Scientist: The target is the TypA/BipA C-terminal domain-containing protein from Actinomycetota: MIADRAGVVTPFAMINLQERGSFFVQPTSEVYEGMIVGENSRADDMEVNITKEKKLTNMRAASSDTFENLTPPRNLTLEEFLEFAREDECVEVTPESIRIRKVILDANERMRASRSRARA

The starting design is a 68-residue minibinder: SYYRMVKYFYDTFRKDLIENGASKKDLKELDDFMRDFLKRYPADKITWKQAVRFGKEGMKVFLRILNR

In silico complex, binder last:
């Protein structure tokens, strides 16, 4: 799962996306386009808006049950991130965090690079 | 601590209630729920499960006010 924009992780976005895989980022943390925010249950890369907010004024009572299954993000070690990272991905280490990202952050540029490799 | 997640829920509930025209009395009910939660669970020691519970129970408070 790849963040499609810069912003702040929301619990509402996580609730909608958690059936697709597991997360590496915490609610309220900052992300940027091209950052890997979780493991997709399918092999394919998936671009997601993990910053999506929700207007609650039209919710039904049944909507309150959606939080019941919200699972905590995975806390990967440096070794686990290095094992997870693909050839087109890199691990960022800062004093405050360990993150994984695409080497090419822009989605359109990344897609063009992928097409060039397939032709070669 | 997951205090920032709790605050995110509270701020979202409060903002949406204000936009829907909630009275000061109704907002006080939400504010009392937040205060009582933090009295039970100190802000520096909020677990994931407690933050999720805040979201669930806070949603019930939100819907109760919204449906008045």
């Amino acid at each position: 799962m790849i963040a499609d924009r810069a912003g702040v992780v929301t619990p509402f976005a996580m609730i909608n996306l958690q059936e697709r895989g597991s997360f590496f980022v915490q609610p309220t943390s900052e992300v940027y386009e091209g950052m890997i925010v979780g493991e997709n249950s399918r092999a394919d890369d998936m671009e997601v808006n993990i910053t999506k907010e929700k207007k609650l004024t039209n919710m039904r009572a049944a909507s309150s049950d959606t939080f019941e299954n919200l699972t905590p993000p995975r806390n990967l070690t440096l070794e686990e991130f290095l094992e997870f990272a693909r050839e087109d991905e890199c691990v960022e280490v800062t004093p405050e965090s360990i993150r994984i990202r695409k080497v090419i952050l822009d989605a359109n540029e990344r897609m063009r690079a992928s097409r060039s490799r397939a032709r070669a | 601590s997951y205090y920032r997640m709790v605050k995110y829920f509270y701020d979202t509930f409060r903002k949406d209630l204000i936009e829907n025209g909630a009275s000061k009395k109704d907002l006080k009910e939400l504010d009392d729920f937040m205060r009582d939660f933090l009295k039970r669970y100190p802000a520096d020691k909020i677990t994931w499960k407690q933050a999720v519970r805040f979201g669930k129970e806070g949603m019930k408070v939100f819907l109760r006010i919204l449906n008045r």

Where do they meet?

Colleague: Binder helices 1 and 3 cover a largely hydrophobic surface that includes the target's P11, F12, P27, L56, F67 and L70, bordered by its polar K54, K55 and T57. All structures and effects here come from comparing computed models, with nothing measured.

Scientist: Take that design as the parent, meaning the best so far. Does F9M, in helix 1, reduce binding?

Colleague: No, predicted binding holds. Methionine lies against the target's P11, F12 and F67 as phenylalanine does, so a flexible hydrophobic chain seems able to stand in for the ring. Only improvements are carried forward, so the parent stays.

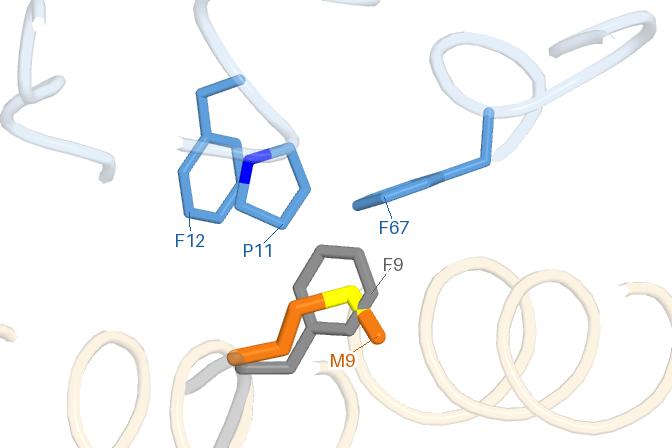
F9M beside target P11, F12 and F67, with the old side chain gray, the new one orange and target residues blue. The close-ups each come from a single predicted structure, whose polar contacts are dashed; only those that persist from model to model count as bonds in the text.

Scientist: Does K56P, in helix 3, cost us anything?

Colleague: Yes, a great deal of predicted binding is lost. Lysine rests on target F67, whereas proline meets E68. Proline lacks a backbone NH and probably distorts this interface helix.

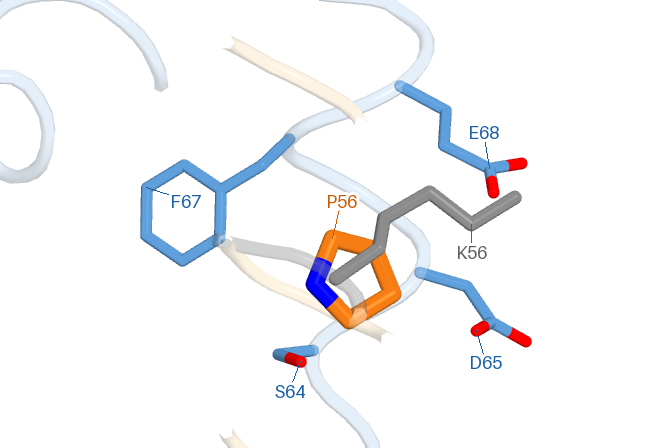
K56P with target S64, D65, F67 and E68.

Scientist: Does F62L, further along that helix, disrupt association?

Colleague: Yes, modelled association weakens. The ring spans target L56 and T57, while the smaller leucine reaches only L56, suggesting that reach matters as well as hydrophobicity.

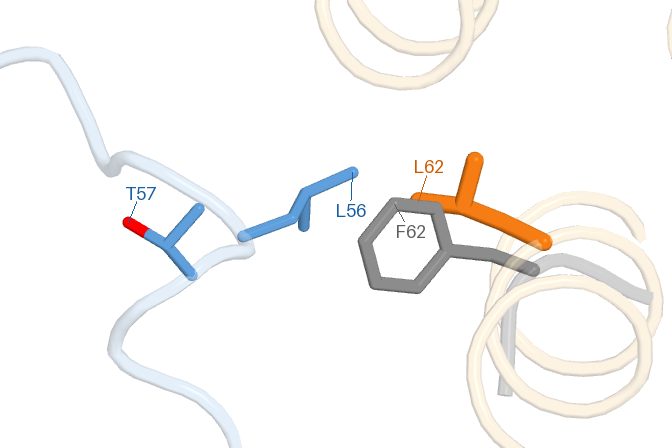
F62L with target L56 and T57.

Scientist: Does T12W, in helix 1, reduce binding?

Colleague: No, it is expected to hold. Tryptophan keeps threonine's contacts with target F12 and L56, adds K54, M59 and F67, and hydrogen-bonds to the K54 backbone. Losses elsewhere, including binder Y8 against target F12, may offset this.

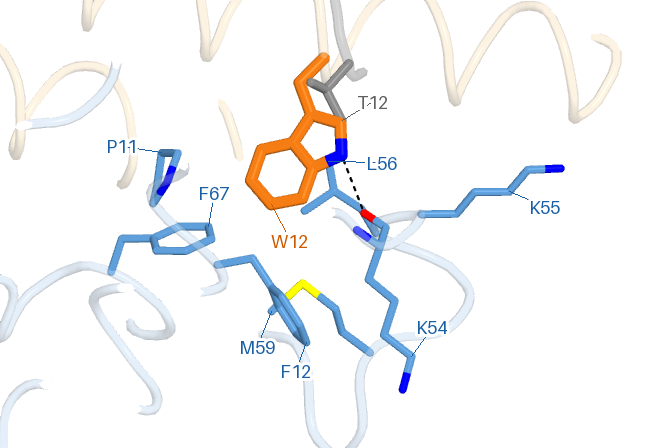
T12W with target F12, K54, L56, M59 and F67.

Scientist: Is there a cost to R64K, in helix 3?

Colleague: None is predicted. Both side chains are positive, and neither makes lasting contact with the target.

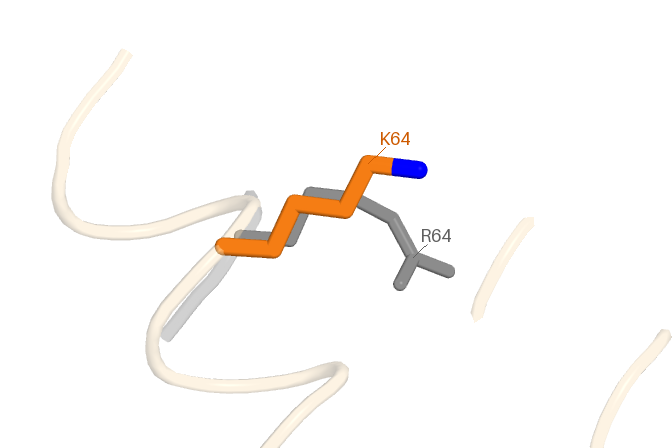
R64K, with no target residue near enough to show.

Scientist: Do S1D, at the N-terminus, and M34Y, in helix 2, disrupt association?

Colleague: Yes, in the model they do. Neither position engages the target before or after, though binder Y2 loses its hold on target Q26. The contacts offer no clear explanation.

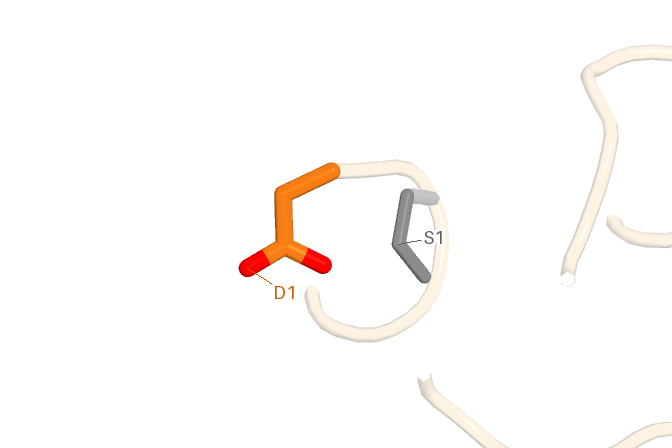
S1D, with no target residue close by.

Scientist: Do F62N and L63R, in helix 3, reduce binding?

Colleague: Yes, predicted binding falls. Asparagine only grazes target L56 and gives up T57, while arginine settles against target R60, which leucine merely brushes. Losing the ring is a plausible cause, given F62L, but arginine may contribute.

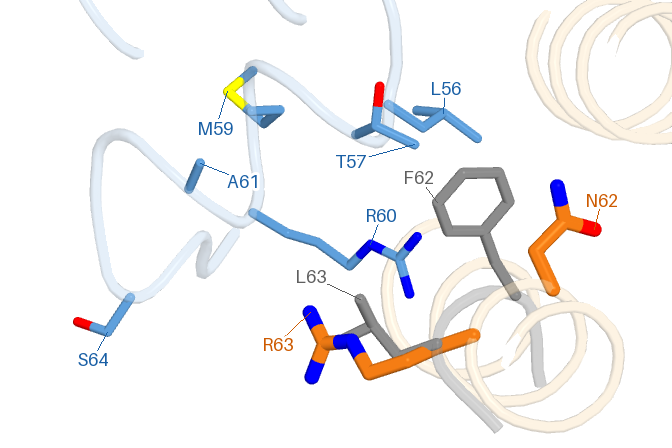
F62N and L63R with target L56, T57 and R60.

Scientist: Does Y2N, in the N-terminal loop, cost anything?

Colleague: No, computed binding holds. The packing and hydrogen bond with target Q26 both disappear, so that contact looks dispensable.

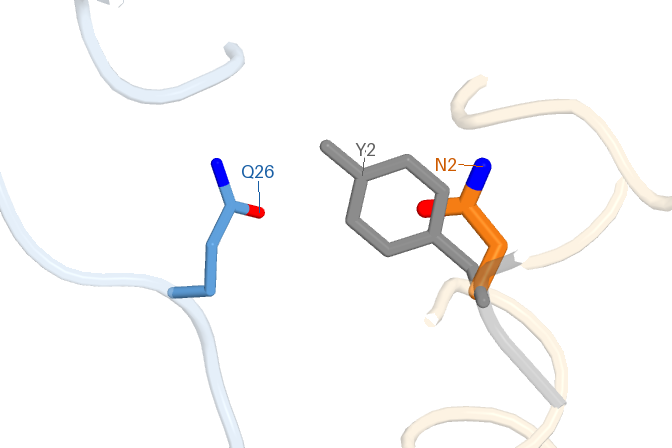
Y2N with target Q26.

Scientist: Does T12Y disrupt association?

Colleague: Yes, it is predicted to. Tyrosine keeps target F12 and L56 and adds hydrogen bonds to the K54 and L56 backbone, while binder Y8 loses target T10. Since the larger tryptophan is tolerated, bulk alone cannot explain the decline.

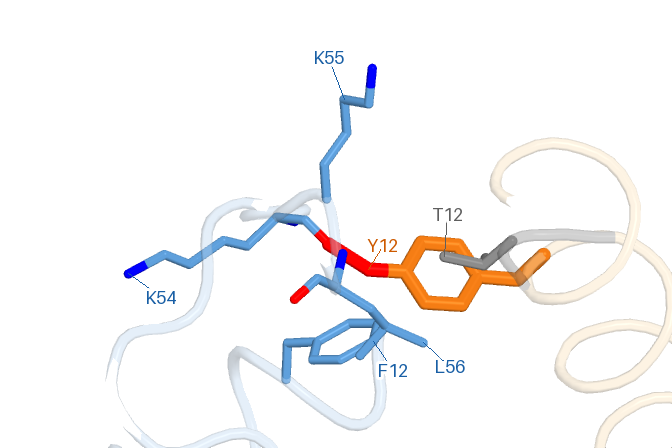
T12Y with target F12, K54, K55 and L56.

Scientist: Do Y8T, in helix 1, and V52M, in helix 3, reduce binding?

Colleague: Yes, predicted binding drops sharply. Tyrosine covers target T10, P11 and F12, whereas threonine hardly reaches the surface. Methionine keeps valine's partners, target F67 and L70. Lost coverage or crowding by methionine could be responsible; this mutant doesn't separate them.

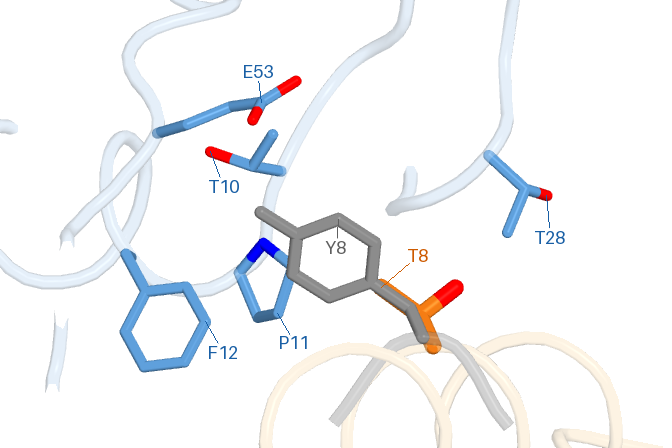
Y8T with target T10, P11, F12 and T28.

Scientist: Do R4K, in helix 1, and G55M, in helix 3, cost us binding?

Colleague: Yes, modelled binding is lost. Lysine largely lets go of target T28. Methionine presses on target F67, which glycine scarcely meets, but binder M59 loses target L56. Filling that space may shift the neighbouring packing, though either replacement could be at fault.

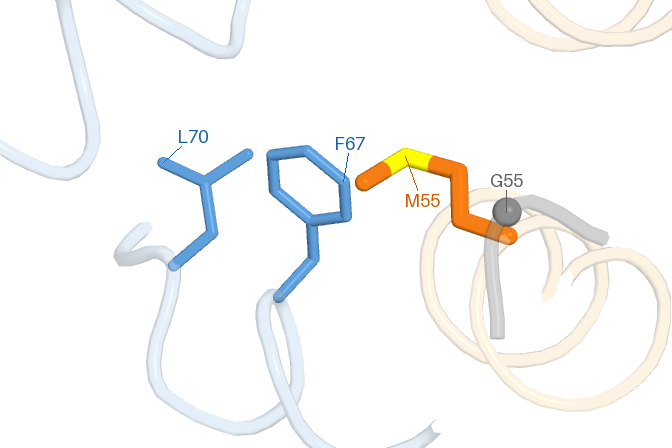
G55M with target F67 and L70.

Scientist: Do Y8M and F9L disrupt association?

Colleague: No, predicted association is about the same. Leucine keeps target P11, F12 and F67. Methionine leaves tyrosine's patch for target T28, and binder L66 gains contact with target R60, perhaps compensating. The ring at position 8 therefore seems replaceable in this setting.

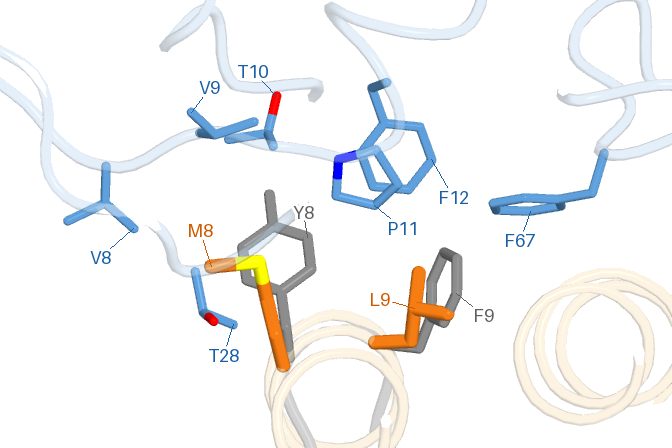
Y8M and F9L with target T10, P11, F12, T28 and F67.

Scientist: Does D16Q, in helix 1, reduce binding?

Colleague: No, it increases predicted binding. Aspartate hydrogen-bonds to the backbone of target L56; glutamine bonds to the backbone of both K54 and L56 and also lies against L56. It is longer, and its amide both donates and accepts hydrogen bonds, which probably suits this exposed backbone. This mutant becomes the parent.

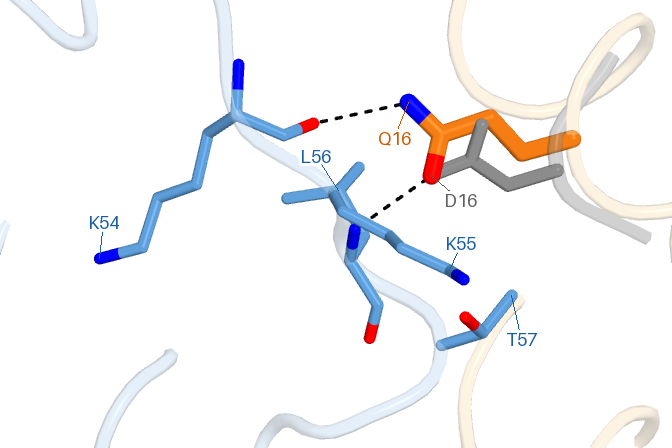
D16Q with target K54, K55, L56 and T57.

Scientist: Does Q16E cost that parent anything?

Colleague: Yes, binding is expected to weaken. Glutamate touches target K55 and L56 and bonds to the L56 and T57 backbone, but loses the K54 bond. With similar length and no donor group, it points to the amide as the useful feature.

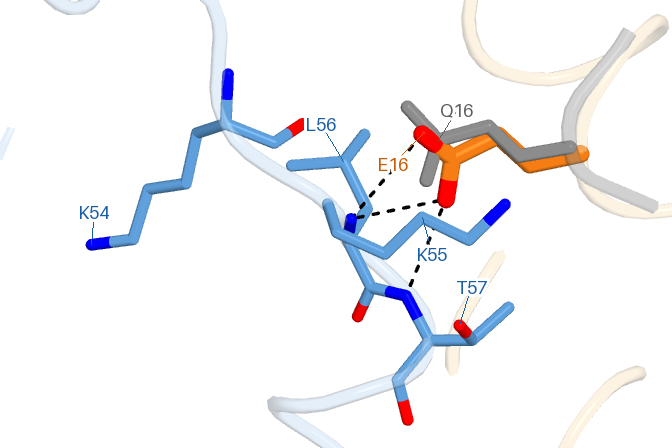
Q16E with target K54, K55, L56 and T57.

Scientist: Does N20L, a helical turn further on, disrupt association?

Colleague: Yes, computed association suffers. Leucine still meets target T57, but binder F62 no longer does. Leucine may disturb the ring's seating there.

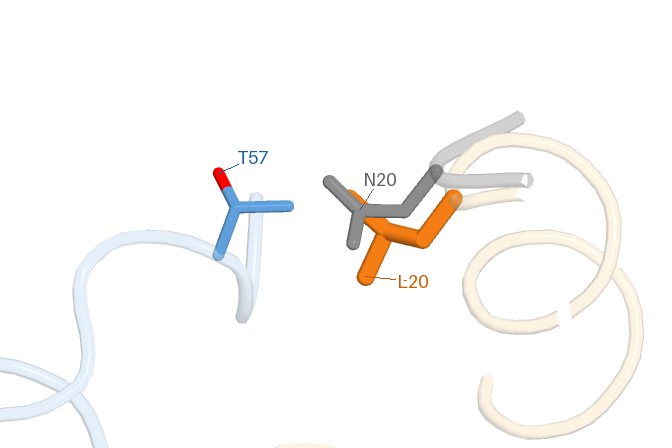
N20L with target T57.

Scientist: Do Y8F and F62Y reduce binding?

Colleague: Yes, by a large predicted margin. F8 keeps target T10, P11 and F12 and adds T28. Y62 retains target L56, but both it and binder N20 lose T57. That echoes the other replacements at 62, although the hydroxyl removed at 8 may also matter.

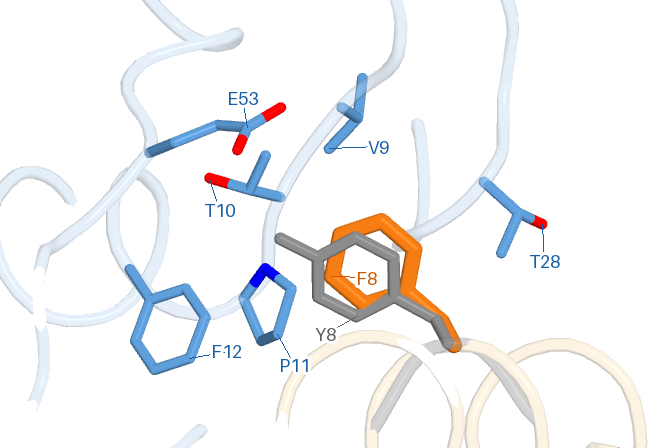
Y8F with target T10, P11, F12 and T28.

Scientist: Is there a cost to M5G, in helix 1, with M59G, in helix 3?

Colleague: Yes, a severe predicted loss, and the binder can no longer be placed reliably. In the parent, M5 sits on target P27, and binder M59 on the target's L56 and M59. Glycines remove that packing and may destabilize both helices; their separate shares are unknown.

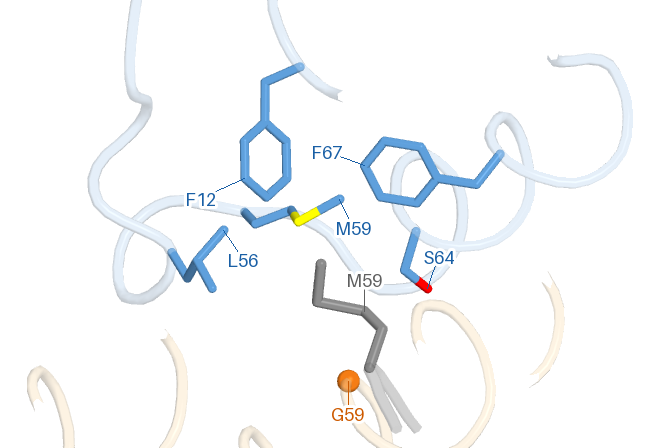
Binder M59G with target F12, L56, M59, S64 and F67.

Scientist: Does F9E disrupt association?

Colleague: Yes, in the prediction it does. Glutamate keeps target F67 but loses P11 and F12. As methionine and leucine are tolerated, the likely problem is charge in a hydrophobic patch.

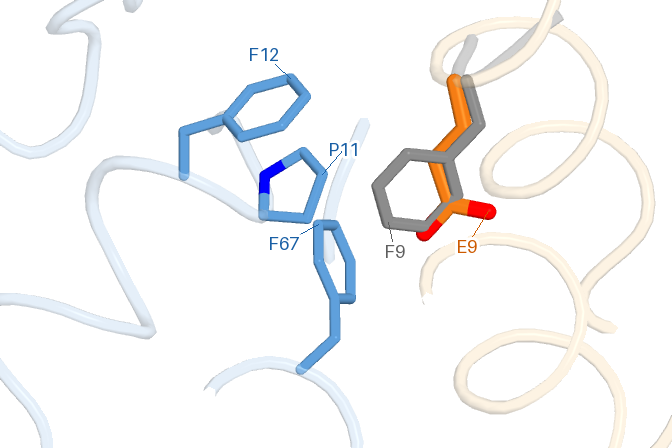
F9E with target P11, F12 and F67.

Scientist: Do Y2Q and L66H, at opposite ends of the binder, reduce binding?

Colleague: No, predicted binding rises, and both are carried forward. Position 2 skims target Q26 either way, and histidine rests on target T57 as leucine does. Elsewhere, binder K56 and K60 gain salt bridges to target D65, while binder N20 and M59 lose target T57 and L56, respectively. The bridges may explain the gain, but neither replacement can be credited alone.

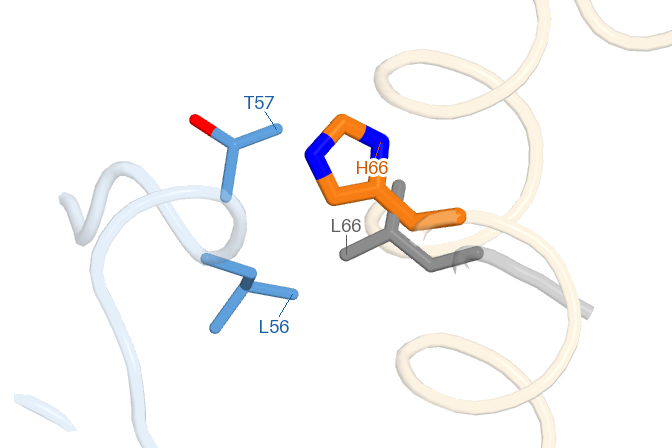
L66H with target L56 and T57.

Scientist: Which design comes out best overall?

Colleague: The one carrying Y2Q, D16Q and L66H, which has a confidently modelled interface and better predicted binding than the start: SQYRMVKYFYDTFRKQLIENGASKKDLKELDDFMRDFLKRYPADKITWKQAVRFGKEGMKVFLRIHNR

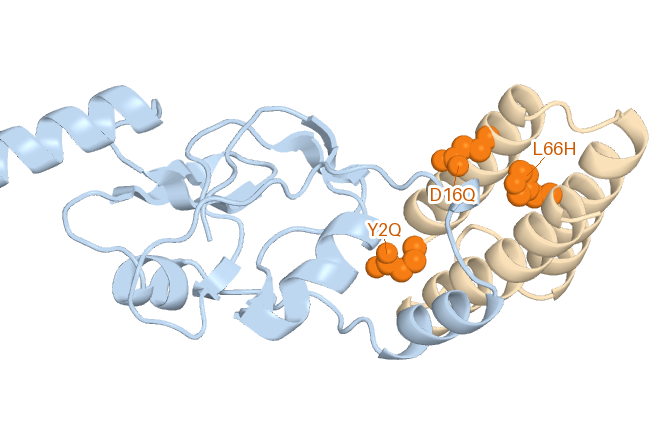
The final complex, with the target pale blue, the binder pale orange and side chains changed from the start as orange spheres.

Scientist: So what does this target want from a binder?

Colleague: The predictions favor a hydrophobic face with well-matched polar edges. That means a nonpolar side chain at binder position 9 for target P11, F12 and F67, phenylalanine at 62 across target L56 and T57, and glutamine at 16 for the target's K54 and L56 backbone.

In the best model, binder M5, Y8, V52 and M59 extend the packing, R4 bonds to target T28, and K56 and K60 pair with target D65. Binder F13 covers target L56, and W48 lies on target P27 and L70 through P73, though no mutant tests either.

The predictions argue against negative charge at 9 or 16, tyrosine at 12, leucine at 20 or 62, proline within helix 3, and stripping the interface methionines to glycine together. Extra contacts alone do not assure better predicted binding.